The surface this binder covers is largely greasy: a β-strand rich in valine and leucine, with a single acidic residue near its start, flanked by a proline-containing loop on one side and by leucine and phenylalanine side chains from a helix and another loop on the other. The target is a putative restriction endonuclease domain-containing protein from Bacteria, and the binder is a nanobody, which meets it through three loops, CDR1, CDR2 and CDR3. Every structure and every outcome here is computed, not measured, so experiments could disagree.

Target: MAYFDVAPDLVVEVLSPDDRAVDLNQKLREYFEIGVHLVWVADPEARVVSAYRSLTDIREFDASATLPGDDVLPGFEVAVGSLFEE
Starting nanobody: QVQLVESGGGLAQAGGSLRLSCAASGRTLGVLIMAWFRQPPGKEREFVAAGIWLSDSTYYADSVKGRFTISRDNAKNTVYLQMNSLKPEDTAVYYCAASNAFGYSNPRYYGYWGQGTQVTVSS

Structure prediction before any mutation:
Amino acid sequence: MAYFDVAPDLVVEVLSPDDRAVDLNQKLREYFEIGVHLVWVADPEARVVSAYRSLTDIREFDASATLPGDDVLPGFEVAVGSLFEE
Amino acid sequence: QVQLVESGGGLAQAGGSLRLSCAASGRTLGVLIMAWFRQPPGKEREFVAAGIWLSDSTYYADSVKGRFTISRDNAKNTVYLQMNSLKPEDTAVYYCAASNAFGYSNPRYYGYWGQGTQVTVSS
């Protein structure tokens, strides 16, 4: 059964040249306030993904690393470099 | 800006099969999940199936489990819905959708939608 107000478990954000740090921080606060468990922030210029479990629990994954789904997407993993090809 | 184009719809007999395709183009970085929804005549749009981009993880509505299979070809940026053992109740416009968020059955989490392809199953 679908729930209209269920918060997503995982959100992916992709940075663009126009993004400001204060806007990203506000968006992250809002996600965690509504109950999102994990946010991936992809930076195509730096070719890294930052995995936020909270505003203070952050892991960074560079292009040589594998990004895990943890408990949110059990068994999922992806090579970070592959996200930025093409 | 992701563009989604469905194809493969048409007329089938009950018990038959069809395969739908959804080609994704444009900026697909950030897409986490791709899904199929359908809108039967006179009814609201309902979830059918979803797959995690670049993963084998899949999810199905109970009404289609065992009959429909979602799959993908990453080289072609294309997602498929194989529909077997079709029933007249499967008659609907089928929509491909994409999301940057995991909430697979809720259409409000899907920001990109195709135009739809008609599937008609006659008895």

Numbering runs sequentially along each chain. In the starting model, CDR1 places L29 against the target's V14, L83 and F84, and L32 against L10 and V12. CDR2 sets I52 on L73 and F76, with S55 also on F76. CDR3 runs beside the target strand: the backbones of N100 and F102 hydrogen-bond to the backbone of V12 and of D9 and L10, while A101 sits on P8 and V11. Each round alters the running best, and its replacements are carried forward only if the new version comes out ahead.

The first round joins three CDR3 replacements, N100I/S105N/Y109A. Besides its backbone pairing, N100 uses its side chain to hydrogen-bond to the backbone of V12. Y109 does the same to the backbone of V6 and A7 and rests on V6 and P8, while S105 has no steady contact. The trio comes out behind in the prediction and is set aside. The model is unsure of the new arrangement, so no new contacts can be read. A likely factor is that isoleucine and alanine cannot form the lost side-chain hydrogen bonds, though the three effects cannot be separated.

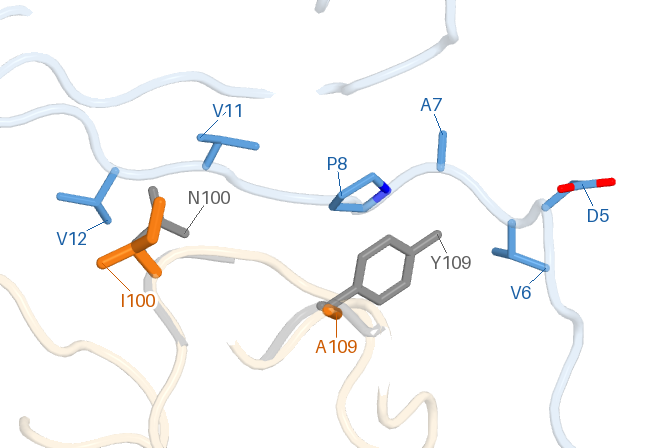
N100I and Y109A, laid onto the earlier pose, with old side chains gray, new ones orange, and target residues including V6, A7, P8 and V12 blue. Only one of the repeated predictions is pictured each time, with dashes for its possible hydrogen bonds; the description keeps to bonds found in a majority of the models.

Next comes S57T in CDR2, a position with no steady contact to the target. The replacement is predicted to destabilize the complex, and S57 stays. The variant's pose is uncertain, and the contacts offer no explanation for the result.

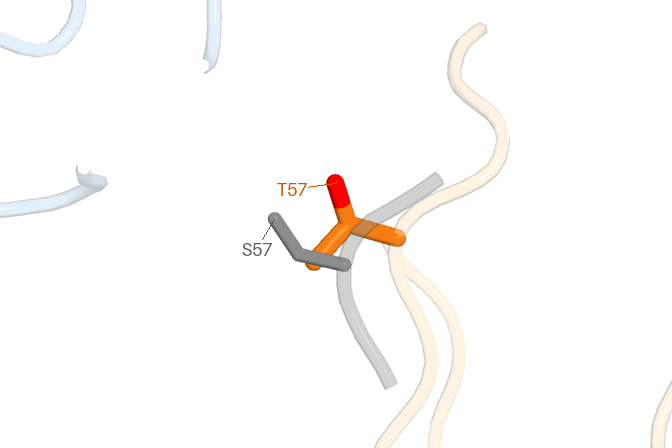
S57T in CDR2, with no target residue close enough to be drawn.

R27L changes the start of CDR1, where the arginine only grazes the target's V14 and L15. Leucine comes out behind, so R27 is kept. No dependable contacts emerge for it. The swap removes a positive charge, but none of the listed contacts shows why that should matter.

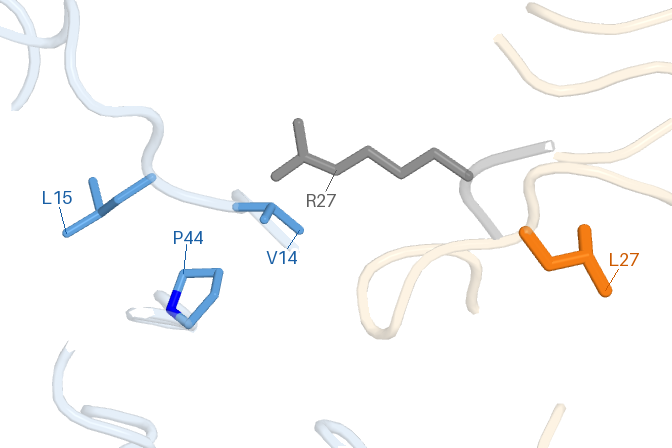
R27L, laid onto the earlier pose, near target residues V14, L15 and P44.

A101L/S105P/Y109N returns to CDR3. A101 lies on P8 and V11, S105 is free of the target, and Y109 has the hydrogen bonds and packing already described. Together the replacements are predicted to weaken binding, and the running best is unchanged. The modelled interface is too uncertain to interpret residue by residue. Asparagine is polar but lacks tyrosine's aromatic ring, which may cost packing on V6 and P8; the blame cannot be divided among the three.

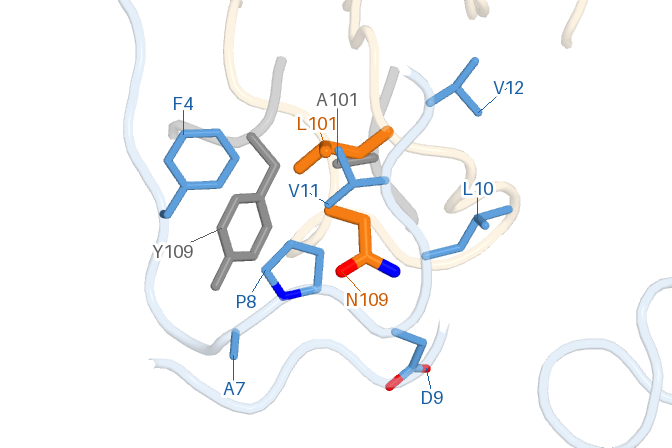
A101L and Y109N beside target residues including P8, V11, A7 and V12.

In CDR1, L29Y replaces a leucine that packs on V14, L83 and F84. The tyrosine version falls behind in the prediction and is not carried forward. Where the new ring settles is unclear. Tyrosine is larger and carries a hydroxyl group, which may suit this greasy site less well than a compact leucine.

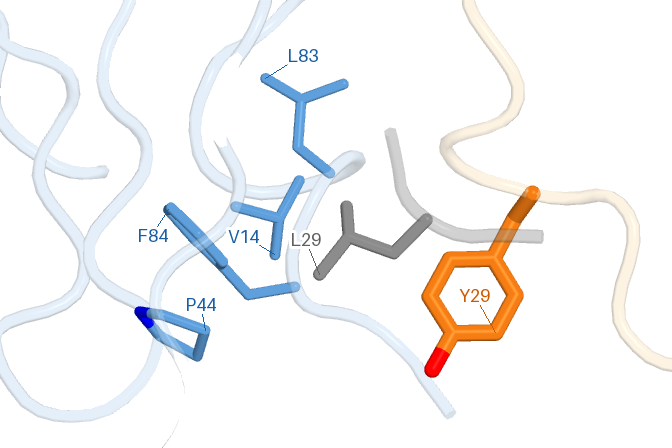
L29Y facing target residues V14, P44, L83 and F84.

L32F tests an aromatic ring at the other CDR1 leucine, which packs on L10 and V12 in the target strand. It is predicted to destabilize the complex, so L32 remains. The pose is not reliable enough to list new contacts. Both side chains are hydrophobic, so the larger, flatter shape of phenylalanine is the likelier difficulty.

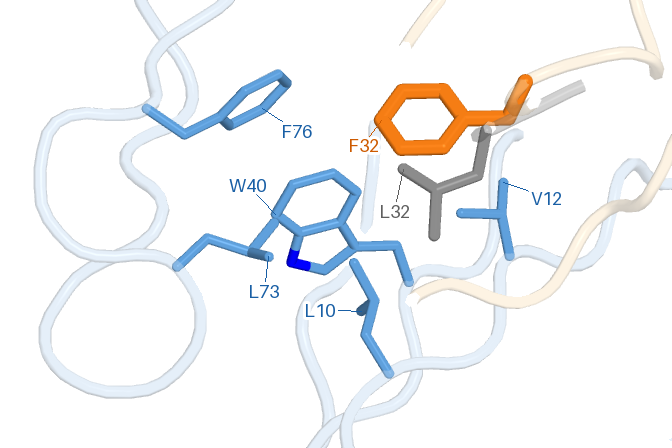
L32F near target residues L10, V12, W40, L73 and F76.

A101P puts proline at the CDR3 alanine that touches P8 and V11. The variant comes out behind, and alanine is retained. The prediction does not fix a trustworthy set of contacts. Proline restricts the backbone, a plausible drawback between two residues, N100 and F102, whose backbones pair with the target.

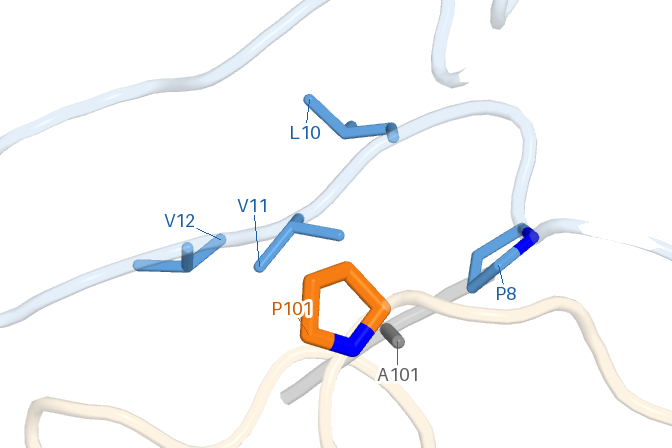
A101P, laid onto the earlier pose, with target residues P8, L10, V11 and V12.

L29F/S55E/Y109S touches all three loops. L29 packs on V14, L83 and F84; S55 rests on F76; Y109 hydrogen-bonds to the backbone of V6 and A7 and packs on V6 and P8. The combination is predicted to destabilize the complex and is dropped. Its binding arrangement remains doubtful. Placing a charged glutamate near the greasy F76 and losing the tyrosine ring could both contribute, but neither effect is isolated.

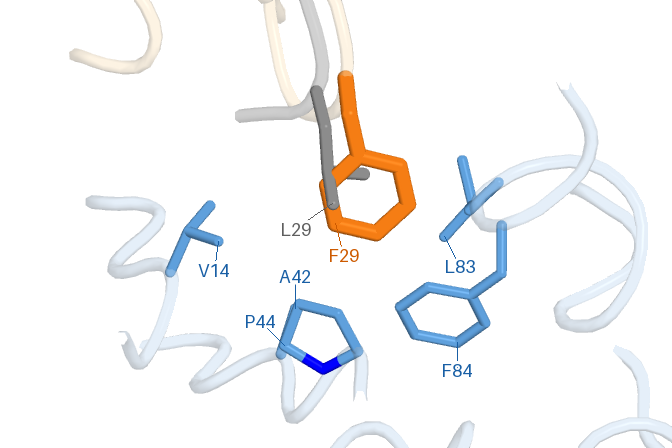
L29F, laid onto the earlier pose, with target residues V14, A42, P44, L83 and F84.

I33L/F102N/S105G combines a CDR1 replacement with two in CDR3. I33 and S105 make no steady contact; F102 packs on D9 and L73 while its backbone hydrogen-bonds to D9 and L10. This version comes out ahead and becomes the running best. N102 now hydrogen-bonds through its side chain to D9 and to the backbone of D9 and L10, keeps a backbone pairing with L10, and packs on L10. G105 brushes Y3 and F4, Y104 gains packing on Y3, and L33 still touches nothing steadily. Exchanging a greasy ring for a polar group beside acidic D9 is a likely benefit, though the three replacements arrived together.

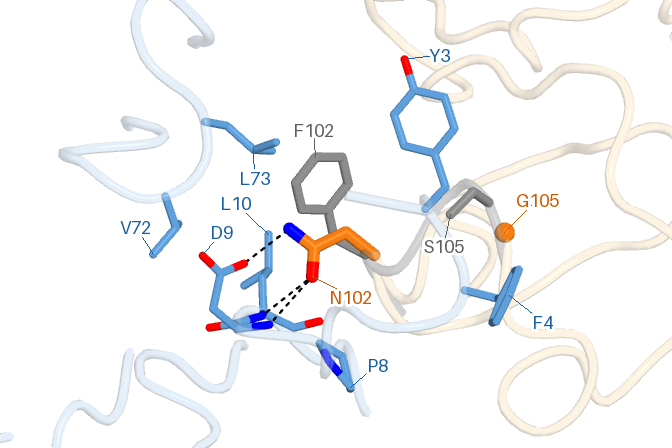
F102N and S105G near target residues including D9, L10, Y3 and F4.

N102G removes that asparagine side chain, with its hydrogen bonds to D9 and to the backbone of D9 and L10. The predicted loss is large, and N102 stays. The glycine loop has no well-defined placement. Glycine has no side chain to replace those hydrogen bonds, which probably accounts for part of the drop.

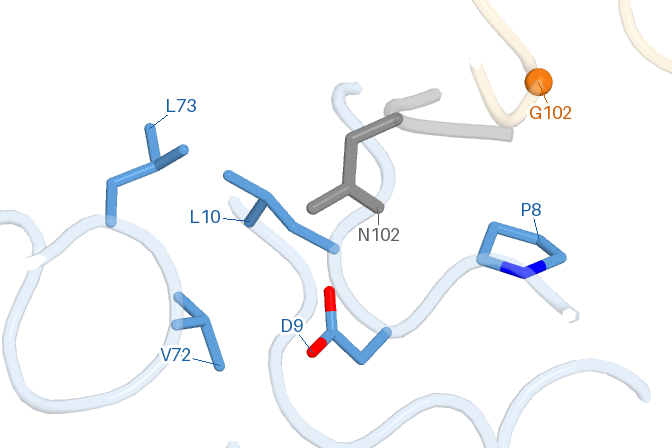
N102G, laid onto the earlier pose, with target residues P8, D9, L10, V72 and L73.

S55G trims the CDR2 serine that rests on F76. The smaller residue is predicted to stabilize the complex and is carried forward. G55 makes only slight contact with F76, but neighboring I52 now packs there; Y104 meanwhile loses its packing on Y3. Less bulk at 55 may leave more room for the hydrophobic I52 contact.

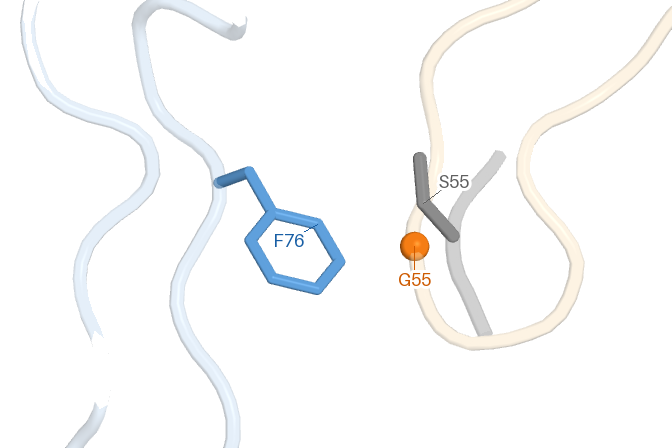
S55G beside the target's F76.

N102V offers a hydrophobic side chain in place of the asparagine, which in the running best hydrogen-bonds to the backbone of D9 and L10 and packs on both. Valine comes out far behind, and the asparagine is kept. Its new contacts cannot be assigned with confidence. Valine's side chain cannot hydrogen-bond, a probable handicap next to D9.

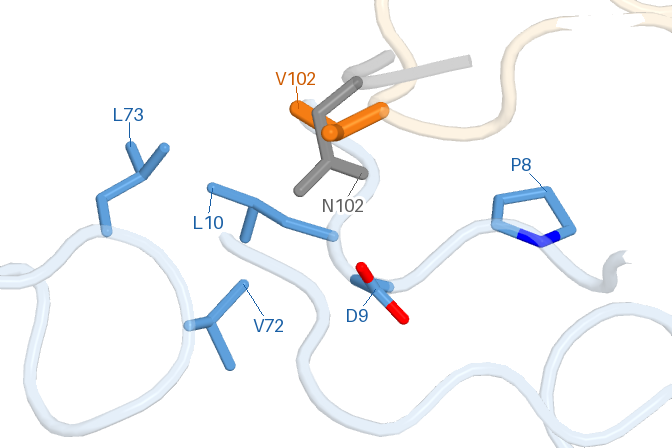
N102V near target residues P8, D9, L10, V72 and L73.

L32W enlarges the CDR1 leucine that lies on L10 and V12. The variant is predicted to destabilize the complex strongly, so L32 remains. No settled position for the tryptophan can be described. As with phenylalanine, its bulk is the likely problem, since tryptophan is larger still.

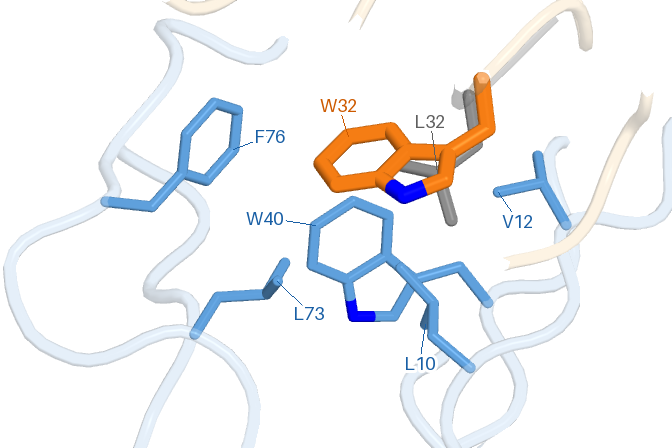
L32W beside target residues L10, V12, W40, L73 and F76.

Y104K replaces a CDR3 tyrosine that now makes only marginal contact with D9. Lysine comes out ahead and enters the running best. Its contact with D9 is just as light. The positive charge near an acidic residue plausibly helps, even without a firm contact.

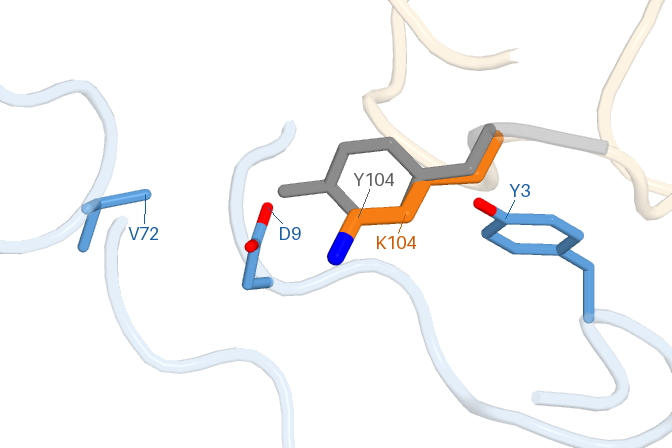
Y104K near target residues Y3, D9 and V72.

G55P revisits CDR2, where the glycine lightly touches F76. Proline is predicted to weaken the complex, and G55 is kept. The slight contact with F76 disappears, while N106 gains packing on F4. Proline's rigidity may suit this loop position less well than glycine's flexibility.

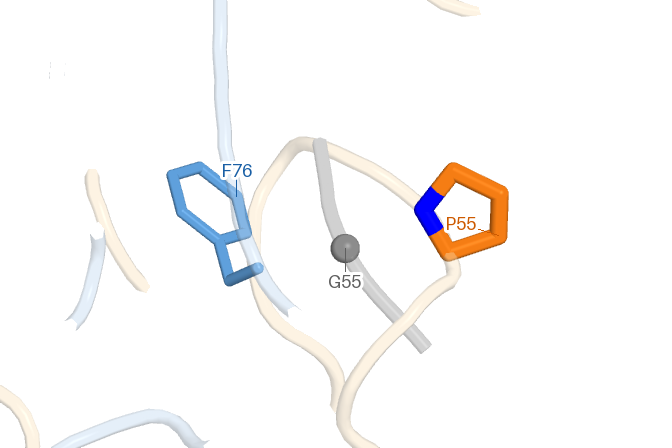
G55P beside the target's F76.

N102W places a large aromatic ring where asparagine hydrogen-bonds to D9, packs on it, and pairs through its backbone with L10. The replacement falls far behind and is rejected. Yet W102 keeps backbone pairing with D9 and L10, packs on D9 and L73, and hydrogen-bonds through its side chain to the backbone of V72. A101 and Y109 also reach F4, and Y109 hydrogen-bonds to the backbone of A7. What is missing is the side-chain hydrogen bond to D9, which may matter more than the added contacts.

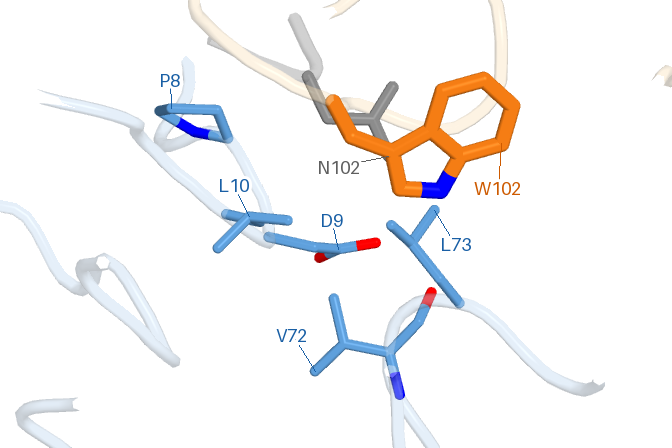
N102W with target residues P8, D9, L10, V72 and L73.

A101V slightly enlarges the alanine that packs on P8 and V11. Valine comes out behind, and A101 stays. It touches the same two residues, so the contacts do not explain the result; the added bulk may simply fit less well.

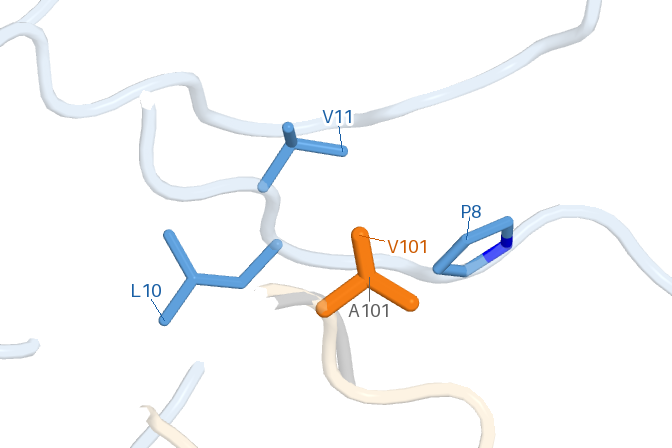
A101V near target residues P8, L10 and V11.

The overall best is therefore the version carrying I33L/S55G/F102N/Y104K/S105G, predicted to be far better than the starting nanobody.

Final nanobody: QVQLVESGGGLAQAGGSLRLSCAASGRTLGVLLMAWFRQPPGKEREFVAAGIWLGDSTYYADSVKGRFTISRDNAKNTVYLQMNSLKPEDTAVYYCAASNANGKGNPRYYGYWGQGTQVTVSS

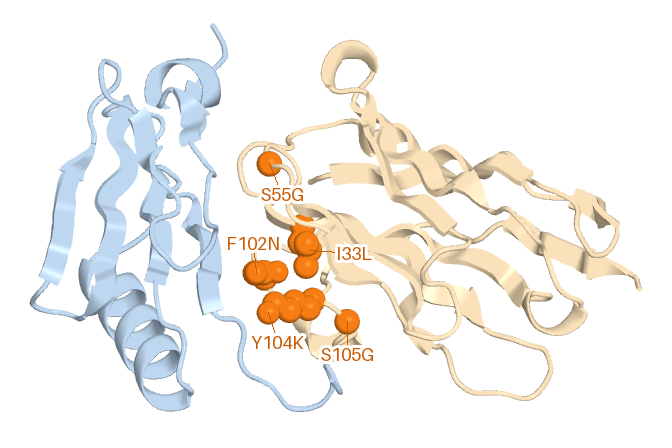
The whole final complex, with the target pale blue, the binder pale orange, and the side chains that differ from the start shown as orange spheres.

What the predictions favor for this target is a greasy footing with a polar point at D9. In CDR1, leucine suits both 29 and 32. At 32, phenylalanine and tryptophan each fall behind on their own, so large rings are best avoided against L10 and V12. At 29, tyrosine alone also loses, while phenylalanine was tried only in company. In CDR2, I52 and L54 supply hydrophobic contact with F76, and position 55 favors small, flexible glycine over serine or proline; glutamate there was never tested alone.

CDR3 carries the strand pairing. Position 102 calls for a polar side chain that can hydrogen-bond to D9: glycine, valine and tryptophan all lose heavily there, even though tryptophan preserves backbone pairing. Nearby, a positive charge at 104 is favored. Position 101 wants to stay as small as alanine, since proline and valine each lose alone. N100, with side-chain and backbone hydrogen bonds to V12, and Y109, packed on V6 and P8, look worth keeping, but their replacements were only tested in groups. The gains from L33 and G105 are likewise unproven individually. Finally, R27 and S57 are better left alone in the predictions, even though their contacts do not show why: a residue that scarcely meets the target is not automatically free to change.